# Side-chain replacements in an antibody Fv against a plasmid stabilization system protein

The binder covers the N-terminal strand of its target, the adjoining faces of two helices and a turn between two later strands. The target is a plasmid stabilization system protein from Alphaproteobacteria, or possibly one domain of it.

Target sequence: MNVNFTPQAIADLGEIHIRISQFDRNAADRVLSRIRQVIEIFESFPLLGREGGVEDTREFAISGLPYTIVYRILSPSDLDILTIVHQRKLYPPQED

Starting Fv: VH: QVQLVQSGAEVKKPGSSVKVSCKTSGGTVTDPDSNWVRQAPGQGPEWMGRVNLKYGETNYAQKFQGRITITADKSTSTAYMELSSLTSEDTAIYYCARTLKRGLDQEFRYWGQGTLVTVSS VL: QSVLTQPPSASGTPGQRVTISCSGSSSNFFFNSINWYQHLPGTAPKLLMSSDGNRPSGVPARFSGSKSGTSASLAISGLRSEDEADYYCASRDPVLNRWVFGGGTKLTVL

Computed backbone of the complex, before any changes:
Amino acid sequence: MNVNFTPQAIADLGEIHIRISQFDRNAADRVLSRIRQVIEIFESFPLLGREGGVEDTREFAISGLPYTIVYRILSPSDLDILTIVHQRKLYPPQED
Amino acid sequence: QVQLVQSGAEVKKPGSSVKVSCKTSGGTVTDPDSNWVRQAPGQGPEWMGRVNLKYGETNYAQKFQGRITITADKSTSTAYMELSSLTSEDTAIYYCARTLKRGLDQEFRYWGQGTLVTVSS
Amino acid sequence: QSVLTQPPSASGTPGQRVTISCSGSSSNFFFNSINWYQHLPGTAPKLLMSSDGNRPSGVPARFSGSKSGTSASLAISGLRSEDEADYYCASRDPVLNRWVFGGGTKLTVL
Repeated sequence: MNVNFTPQAIADLGEIHIRISQFDRNAADRVLSRIRQVIEIFESFPLLGREGGVEDTREFAISGLPYTIVYRILSPSDLDILTIVHQRKLYPPQED
Repeated sequence: QVQLVQSGAEVKKPGSSVKVSCKTSGGTVTDPDSNWVRQAPGQGPEWMGRVNLKYGETNYAQKFQGRITITADKSTSTAYMELSSLTSEDTAIYYCARTLKRGLDQEFRYWGQGTLVTVSS
Repeated sequence: QSVLTQPPSASGTPGQRVTISCSGSSSNFFFNSINWYQHLPGTAPKLLMSSDGNRPSGVPARFSGSKSGTSASLAISGLRSEDEADYYCASRDPVLNRWVFGGGTKLTVL
């Protein structure tokens, strides 16, 4: 399974890193490394996330971090990371 | 071990097409993608596109969109790259390559021997 | 649409240490998976260094790699005449799902 990223997902990862780096650069690096490790699981287990509120999306809450990965399986070989949201924010906004 | 065996060298006229084959044998490659990379004289390698050998899905470099077609024969583990509307700038060695994945990191671990395509009058 | 920038040439004398840089346009460490390839005339490119600095079996220990931010560096210590070759960095663009090679560095051993 090829894992690709939308421009929004890239921006979300950048924002997470910048926000945490203001307080602890090493912690920011560790958080992104953990997010990367979780995303790597989807290469072998693309159905691991639960079906999302938006059609054709899946969601995976990262254990030990306040982040949920929202992704979409595009084909038998391709998967897009759509966004990485903080658990105190709904995705899509206004829905459960 | 794993071998990527390509079809032989070709001489083509401008405006024609070329089709190069690449057969994977001698073992299993876990990443089903077959990639195509060319290298013109005096230039660096240039990625052209890929096909998934299992599902036939493709992705092409923007430069070649509209001129390239990459196909797969799953039963023979063979990929084919066809490039149309050839010019002298398409004179190059064409390689197929397969990746080894370690998480999100990927590298071209396996390379075919190369196929020289010469475009001349 | 990633671009990888390398110096067009580098040189050194036998026994010297030479470094070759590769600069990308992305600042996110997720996407700085930069690999190194050695290209000798008449052969396919040879994987020389993984993005994490891992050296494949059969590559001499005098080759080493490092990565910081959006850039990577290939170092060759104890330079030998046989190291005279073209060196390319490459990475995958994870948004476009395309591969990009750097323009290459021609290493001359004086």

All structures and effects on binding are computed, and none is measured. Numbering is sequential along each chain rather than by an antibody scheme. Binder residues are marked VH or VL, and unmarked residues belong to the target.

## 1. VH D105N

Carrying VH D105N, the binder is predicted to bind better than the starting design. In CDR-H3, VH Asp105 forms a salt bridge with the helical residue Arg36, whereas VH Asn105 makes a hydrogen bond to it. A neutral amide may suit a helix face that also bears the acidic Glu40. This variant becomes the running best.

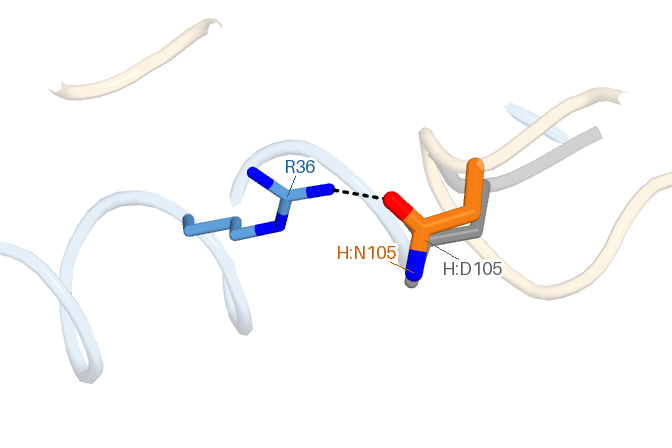
VH D105N beside Arg36, with the old side chain gray, the new one orange and target residues blue. Dashes in these pictures mark polar contacts in a single prediction; the text counts only contacts that most of the models share.

## 2. VH Y55I/E57D/G103N, VL F30Y

For VH Y55I/E57D/G103N with VL F30Y, predicted binding is far looser than for the running best. In CDR-H2, VH Ile55 gives up the tyrosine's packing on Pro76. The shorter VH Asp57 loses the hydrogen bonds to Ser75 and Ser77 but remains near the like charge of Asp78. VH Asn103 rests against Glu40, while VL Tyr30 keeps Leu32 and trades Leu13 and Arg36 for Gly14. A weakened hold on the turn is a plausible cause, and the set is dropped.

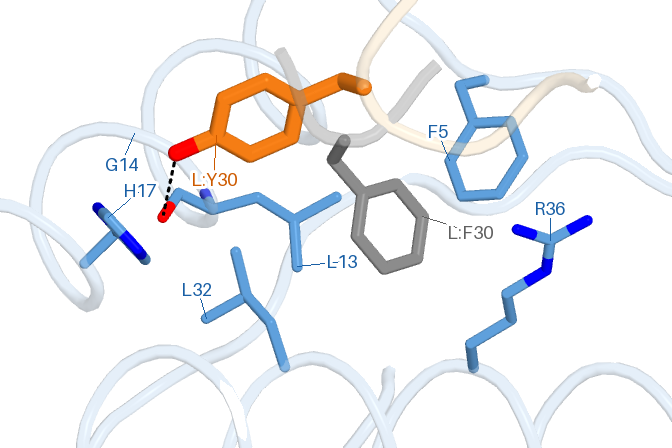
VL F30Y with Leu13, Gly14, Leu32 and Arg36.

## 3. VL N32G/N97K

VL N32G/N97K may render the binder more potent than the running best, according to the prediction. In CDR-L3, VL Lys97 packs on Asn4 as the asparagine does, and its long, positive side chain also forms a salt bridge with Asp80. In CDR-L1, VL Gly32 only grazes Arg36. The bridge is the likelier source of the gain, though it is not isolated. Both replacements are carried forward.

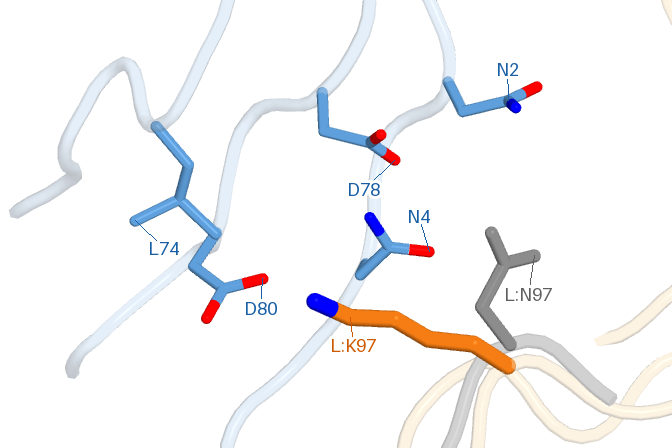
VL N97K near Asn4, Asp78 and Asp80.

## 4. VH G103D/L104D/N105K, VL G32I

With VH G103D/L104D/N105K and VL G32I, predicted affinity falls sharply. VH Leu104 lies against Val3, Arg36, Ile39 and Glu40, but an aspartate there makes no stable contact. VH Lys105 leaves Arg36 to pair with Glu43, and VH Lys101 loses its hydrogen bonds to Met1 and Asn2. VH Asp103 and VL Ile32 only brush the target. Putting charge into a partly hydrophobic site beside Glu40 probably contributes. None of these is kept.

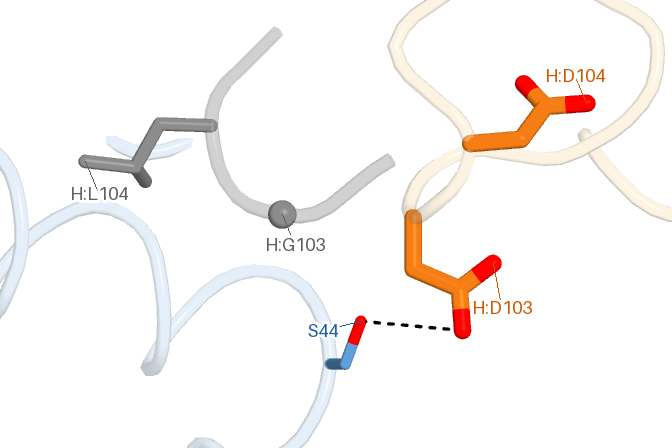
VH L104D and G103D near Ser44, with the old binder laid onto the new pose.

## 5. VL P94L/K97H

Carrying VL P94L/K97H, the binder is predicted to be impaired relative to the running best. Like the proline, VL Leu94 packs on Phe5 and pairs with its backbone. VL His97 still packs on Asn4 but, being shorter and mostly neutral, forms no salt bridge with Asp80. That loss is the likelier explanation, and the pair is discarded.

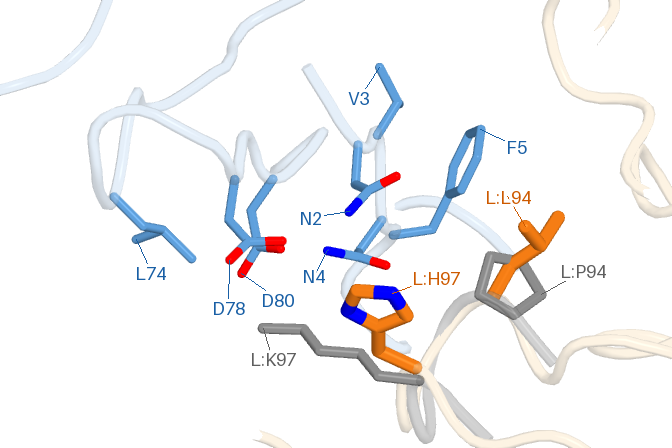
VL P94L and K97H with Asn4, Phe5 and Asp80.

## 6. VH Y55H/E57K

VH Y55H/E57K gives a binder computed to be looser than the running best. Neither new side chain holds the turn, so the packing on Pro76 and Ser77 and the hydrogen bonds to Ser75 and Ser77 disappear. VH Asp33 and VH Lys101 also release the N-terminus. Removing the like charge near Asp78 and gaining VL hydrogen bonds to Asp29 apparently do not compensate. The running best stands.

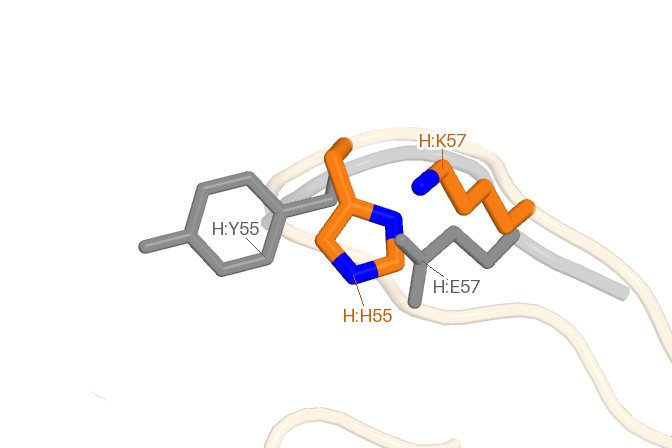
VH E57K and Y55H, with the old binder laid onto the new pose and no target residue close enough to draw.

## 7. VH K101N

VH K101N is expected to make the binder less potent than the running best. In CDR-H3, VH Lys101 hydrogen-bonds to Asn2 and the backbone of Met1, whereas the asparagine makes no lasting contact, probably for lack of reach. New bonds from the VH Gly103 backbone to Met1 and from VH Gln106 to Asn2 seem insufficient substitutes. The lysine stays.

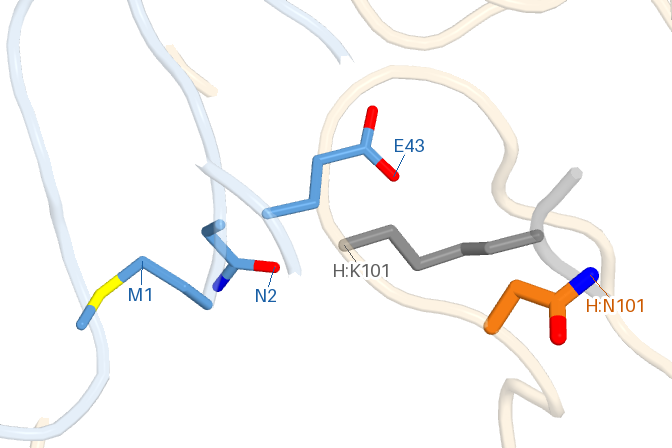
VH K101N with Met1, Asn2 and Glu43.

## 8. VL F30Y/F31M

With VL F30Y/F31M, affinity is predicted to stay about level. VL Met31 covers Phe5, Leu13 and Arg36 just as the phenylalanine does, suggesting that a flexible hydrophobic chain can stand in for the ring. VL Tyr30 moves from Leu32 to Leu13 and Gly14, and its backbone bonds to Arg36. The running best is retained.

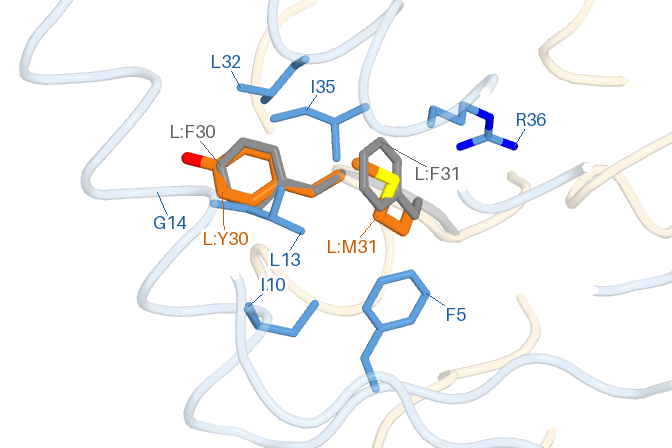
VL F31M and F30Y with Phe5, Leu13, Gly14, Leu32 and Arg36.

## 9. VL F30Y

Carrying VL F30Y alone, the binder is essentially unchanged in predicted binding. The ring again exchanges Leu32 for Leu13 and Gly14, and the added hydroxyl finds no hydrogen-bond partner on the target. This tolerance suggests that the loss in round 2 comes from the VH replacements. VL Phe30 stays.

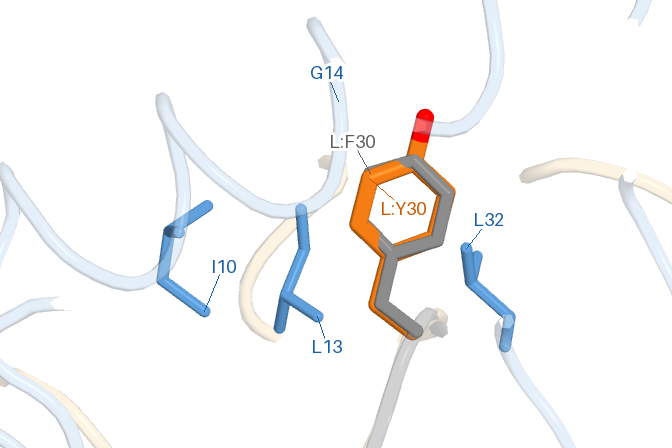
VL F30Y with Ile10, Leu13, Gly14 and Leu32.

## 10. VH D33Y/L104F/N105L, VL P56A

For VH D33Y/L104F/N105L with VL P56A, modelled binding is much looser than for the running best. In CDR-H1, VH Tyr33 bonds to Asp78 in place of Asn2, and VH Lys101 also loses its hydrogen bond to Asn2. VH Phe104 extends the leucine's packing to Phe5, but the nonpolar VH Leu105 cannot hydrogen-bond to Arg36. VL position 56 remains off the interface. The lost polar contacts may outweigh the added packing, and the set is dropped.

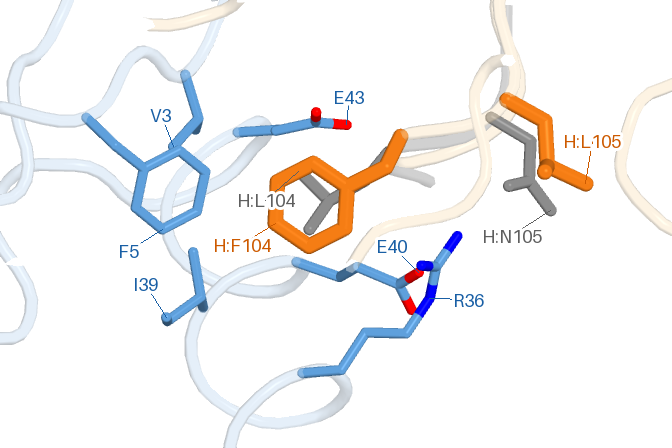
VH L104F and N105L with Val3, Phe5, Arg36, Ile39 and Glu40.

## 11. VH L104F/N105L, VL L96R/K97N

VH L104F/N105L with VL L96R/K97N is predicted to leave the binder far less potent than the running best. VH Phe104 again reaches Phe5, and VH Leu105 again forfeits the hydrogen bond to Arg36. VL Asn97 loses the salt bridge to Asp80, while VL Arg96, like the leucine, has no stable target contact. Either polar loss could contribute, as could crowding by the larger ring. Nothing is carried forward.

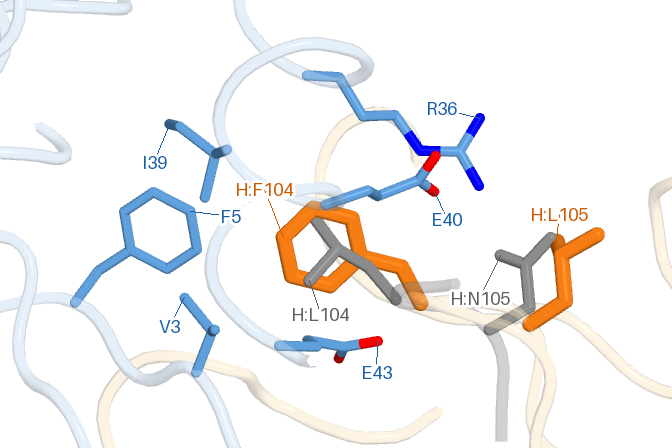
VH L104F and N105L near Phe5, Arg36, Glu40 and Glu43.

## 12. VH K101F, VL R92E

With VH K101F and VL R92E, expected affinity drops steeply. The replacements remove the lysine that bonds to Met1 and Asn2 and the CDR-L3 arginine that bonds to Asn4. Neither new side chain can donate such hydrogen bonds, but the variant cannot be placed reliably on the target, so its contacts are unknown. Both original residues stay.

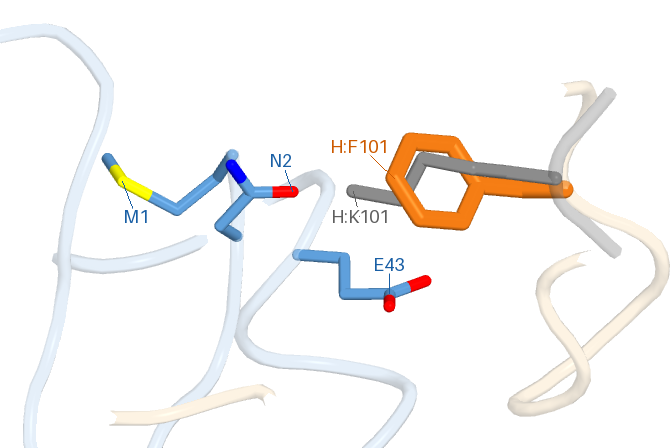
VH K101F with Met1, Asn2 and Glu43, the variant laid onto the earlier design's pose.

## 13. VL K97Y

Carrying VL K97Y, the binder is predicted to be severely impaired relative to the running best. The tyrosine packs on Asn2, abandoning both Asn4 and the salt bridge to Asp80. This single replacement supports the inference from rounds 3 and 5 that the position favors a long, positive side chain. VL Lys97 is kept.

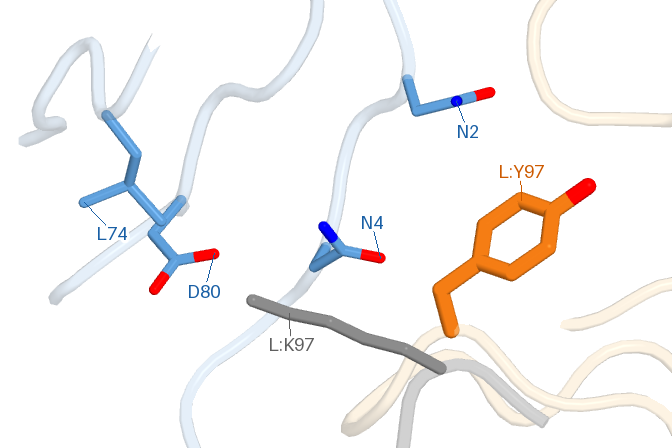
VL K97Y with Asn2, Asn4, Leu74 and Asp80.

## 14. VH G103S/L104F, VL P56A/K97N

VH G103S/L104F with VL P56A/K97N yields much looser predicted binding than the running best. The set enlarges the CDR-H3 residues facing Glu40 and removes the charge that pairs with Asp80. The modelled complex is too uncertain for new contacts to explain the result, and the variant is set aside.

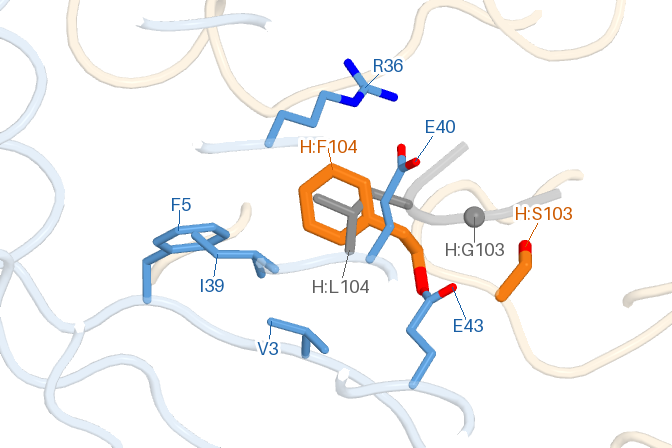
VH L104F and G103S with Val3, Arg36, Ile39 and Glu40.

## 15. VH Y55R, VL F31S

VH Y55R with VL F31S is computed to make the binder far less potent than the running best. The small, polar VL Ser31 touches Phe5 but no longer covers Leu13 or Arg36, probably leaving the hydrophobic patch underfilled. VH Arg55 bonds to Ser77 but leaves Pro76, and the hydrogen bonds of VH Asp33 and VH Glu57 vanish. Either replacement could be responsible, and neither is kept.

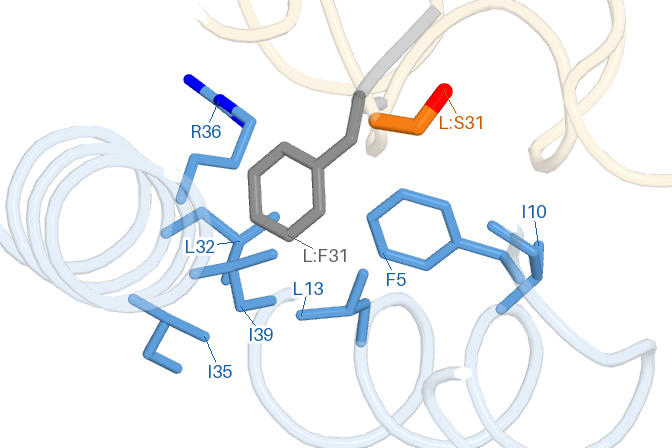
VL F31S with Phe5, Leu13, Ile35 and Arg36.

## 16. VH Y55L

With VH Y55L, affinity is predicted to decrease. The leucine fails to take over the tyrosine's packing on Pro76 and Ser77. VH Glu57 also loses Ser75 and Ser77, and VH Asp33 loses Asn2, although VL gains bonds to Asp29 and Asn4. The broad tyrosine ring, well suited to lying against proline, appears to seat VH on the turn. It is retained.

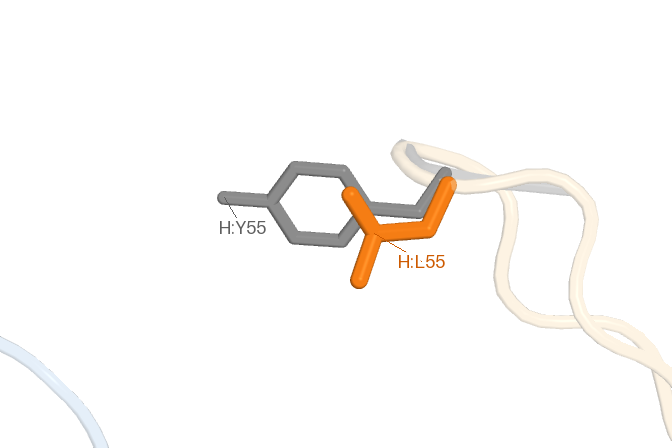
VH Y55L, with the old binder laid onto the new pose and no target residue within drawing range.

## 17. VH T30S/E107Y/F108L, VL P94A

Carrying VH T30S/E107Y/F108L and VL P94A, the binder is improved in predicted binding over the running best. None of the replaced VH positions makes a stable target contact before or after. VL Ala94 preserves the packing and backbone pairing with Phe5, and VH Gln106 gains a hydrogen bond to Asn2. A subtle adjustment of CDR-H3 is possible, but the contacts single out no replacement. All four are carried forward.

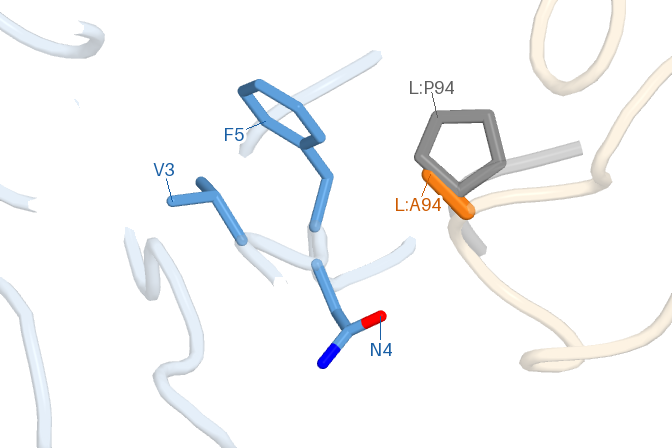
VL P94A beside Val3, Asn4 and Phe5.

## 18. VH N52R, VL R92K

For VH N52R with VL R92K, predicted binding is far looser than for the running best. VH Asn52 only skims Ser77, whereas the arginine packs on Asn2 and forms a salt bridge with Asp78. However, VH Asp33 and VH Gln106 lose their bonds to Asn2. VL Lys92 keeps the arginine's charge but neither its packing on Asn2 nor its bond to Asn4. Disruption along the strand probably outweighs the new bridge, and the pair is dropped.

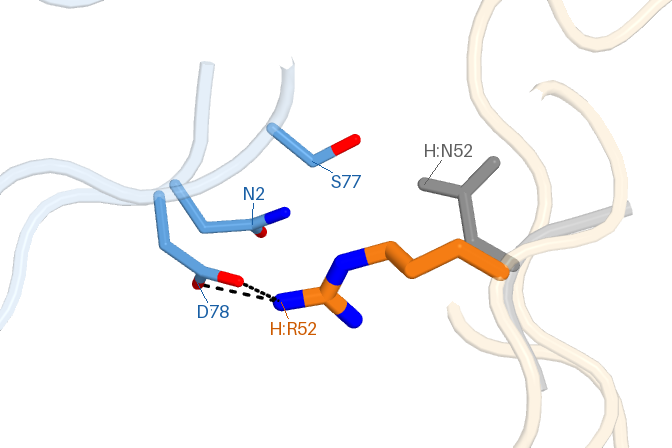
VH N52R with Asn2, Ser77 and Asp78.

## The final design

The best design overall comes from round 17 and carries VH T30S/D105N/E107Y/F108L and VL N32G/P94A/N97K. It is predicted to bind far better than the starting Fv, with a confidently modelled interface.

Final Fv: VH: QVQLVQSGAEVKKPGSSVKVSCKTSGGTVSDPDSNWVRQAPGQGPEWMGRVNLKYGETNYAQKFQGRITITADKSTSTAYMELSSLTSEDTAIYYCARTLKRGLNQYLRYWGQGTLVTVSS VL: QSVLTQPPSASGTPGQRVTISCSGSSSNFFFGSINWYQHLPGTAPKLLMSSDGNRPSGVPARFSGSKSGTSASLAISGLRSEDEADYYCASRDAVLKRWVFGGGTKLTVL

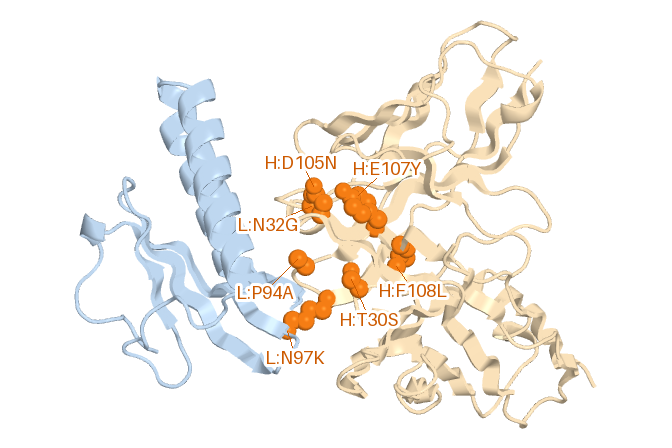
The final complex, with the target pale blue, the binder pale orange and side chains that differ from the start as orange spheres.

## What the target favors

Along the N-terminal strand, the predictions favor a network of hydrogen bonds. VH Lys101 holds Met1 and Asn2, VH Asp33 and VH Gln106 also engage Asn2, and VL Arg92 holds Asn4. VL position 94 pairs with Phe5 through its backbone, so alanine suffices. VL Lys97 supplies a long, positive partner for Asp80.

On the helices, they favor hydrophobic side chains: leucine at VH 104, phenylalanine or tyrosine at VL 30, and phenylalanine or methionine at VL 31. At VH 105, neutral asparagine is preferred to aspartate as the partner for Arg36. At the turn, they favor the ring of VH Tyr55 on Pro76 and the reach of VH Glu57 to Ser75 and Ser77.

Single replacements argue against asparagine at VH 101, leucine at VH 55 and tyrosine at VL 97. Combined replacements argue less directly against aspartate or phenylalanine at VH 104, leucine at VH 105, serine at VL 31 and any departure from VL Arg92. New salt bridges do not rescue predicted binding in variants that loosen the hold on the N-terminal strand.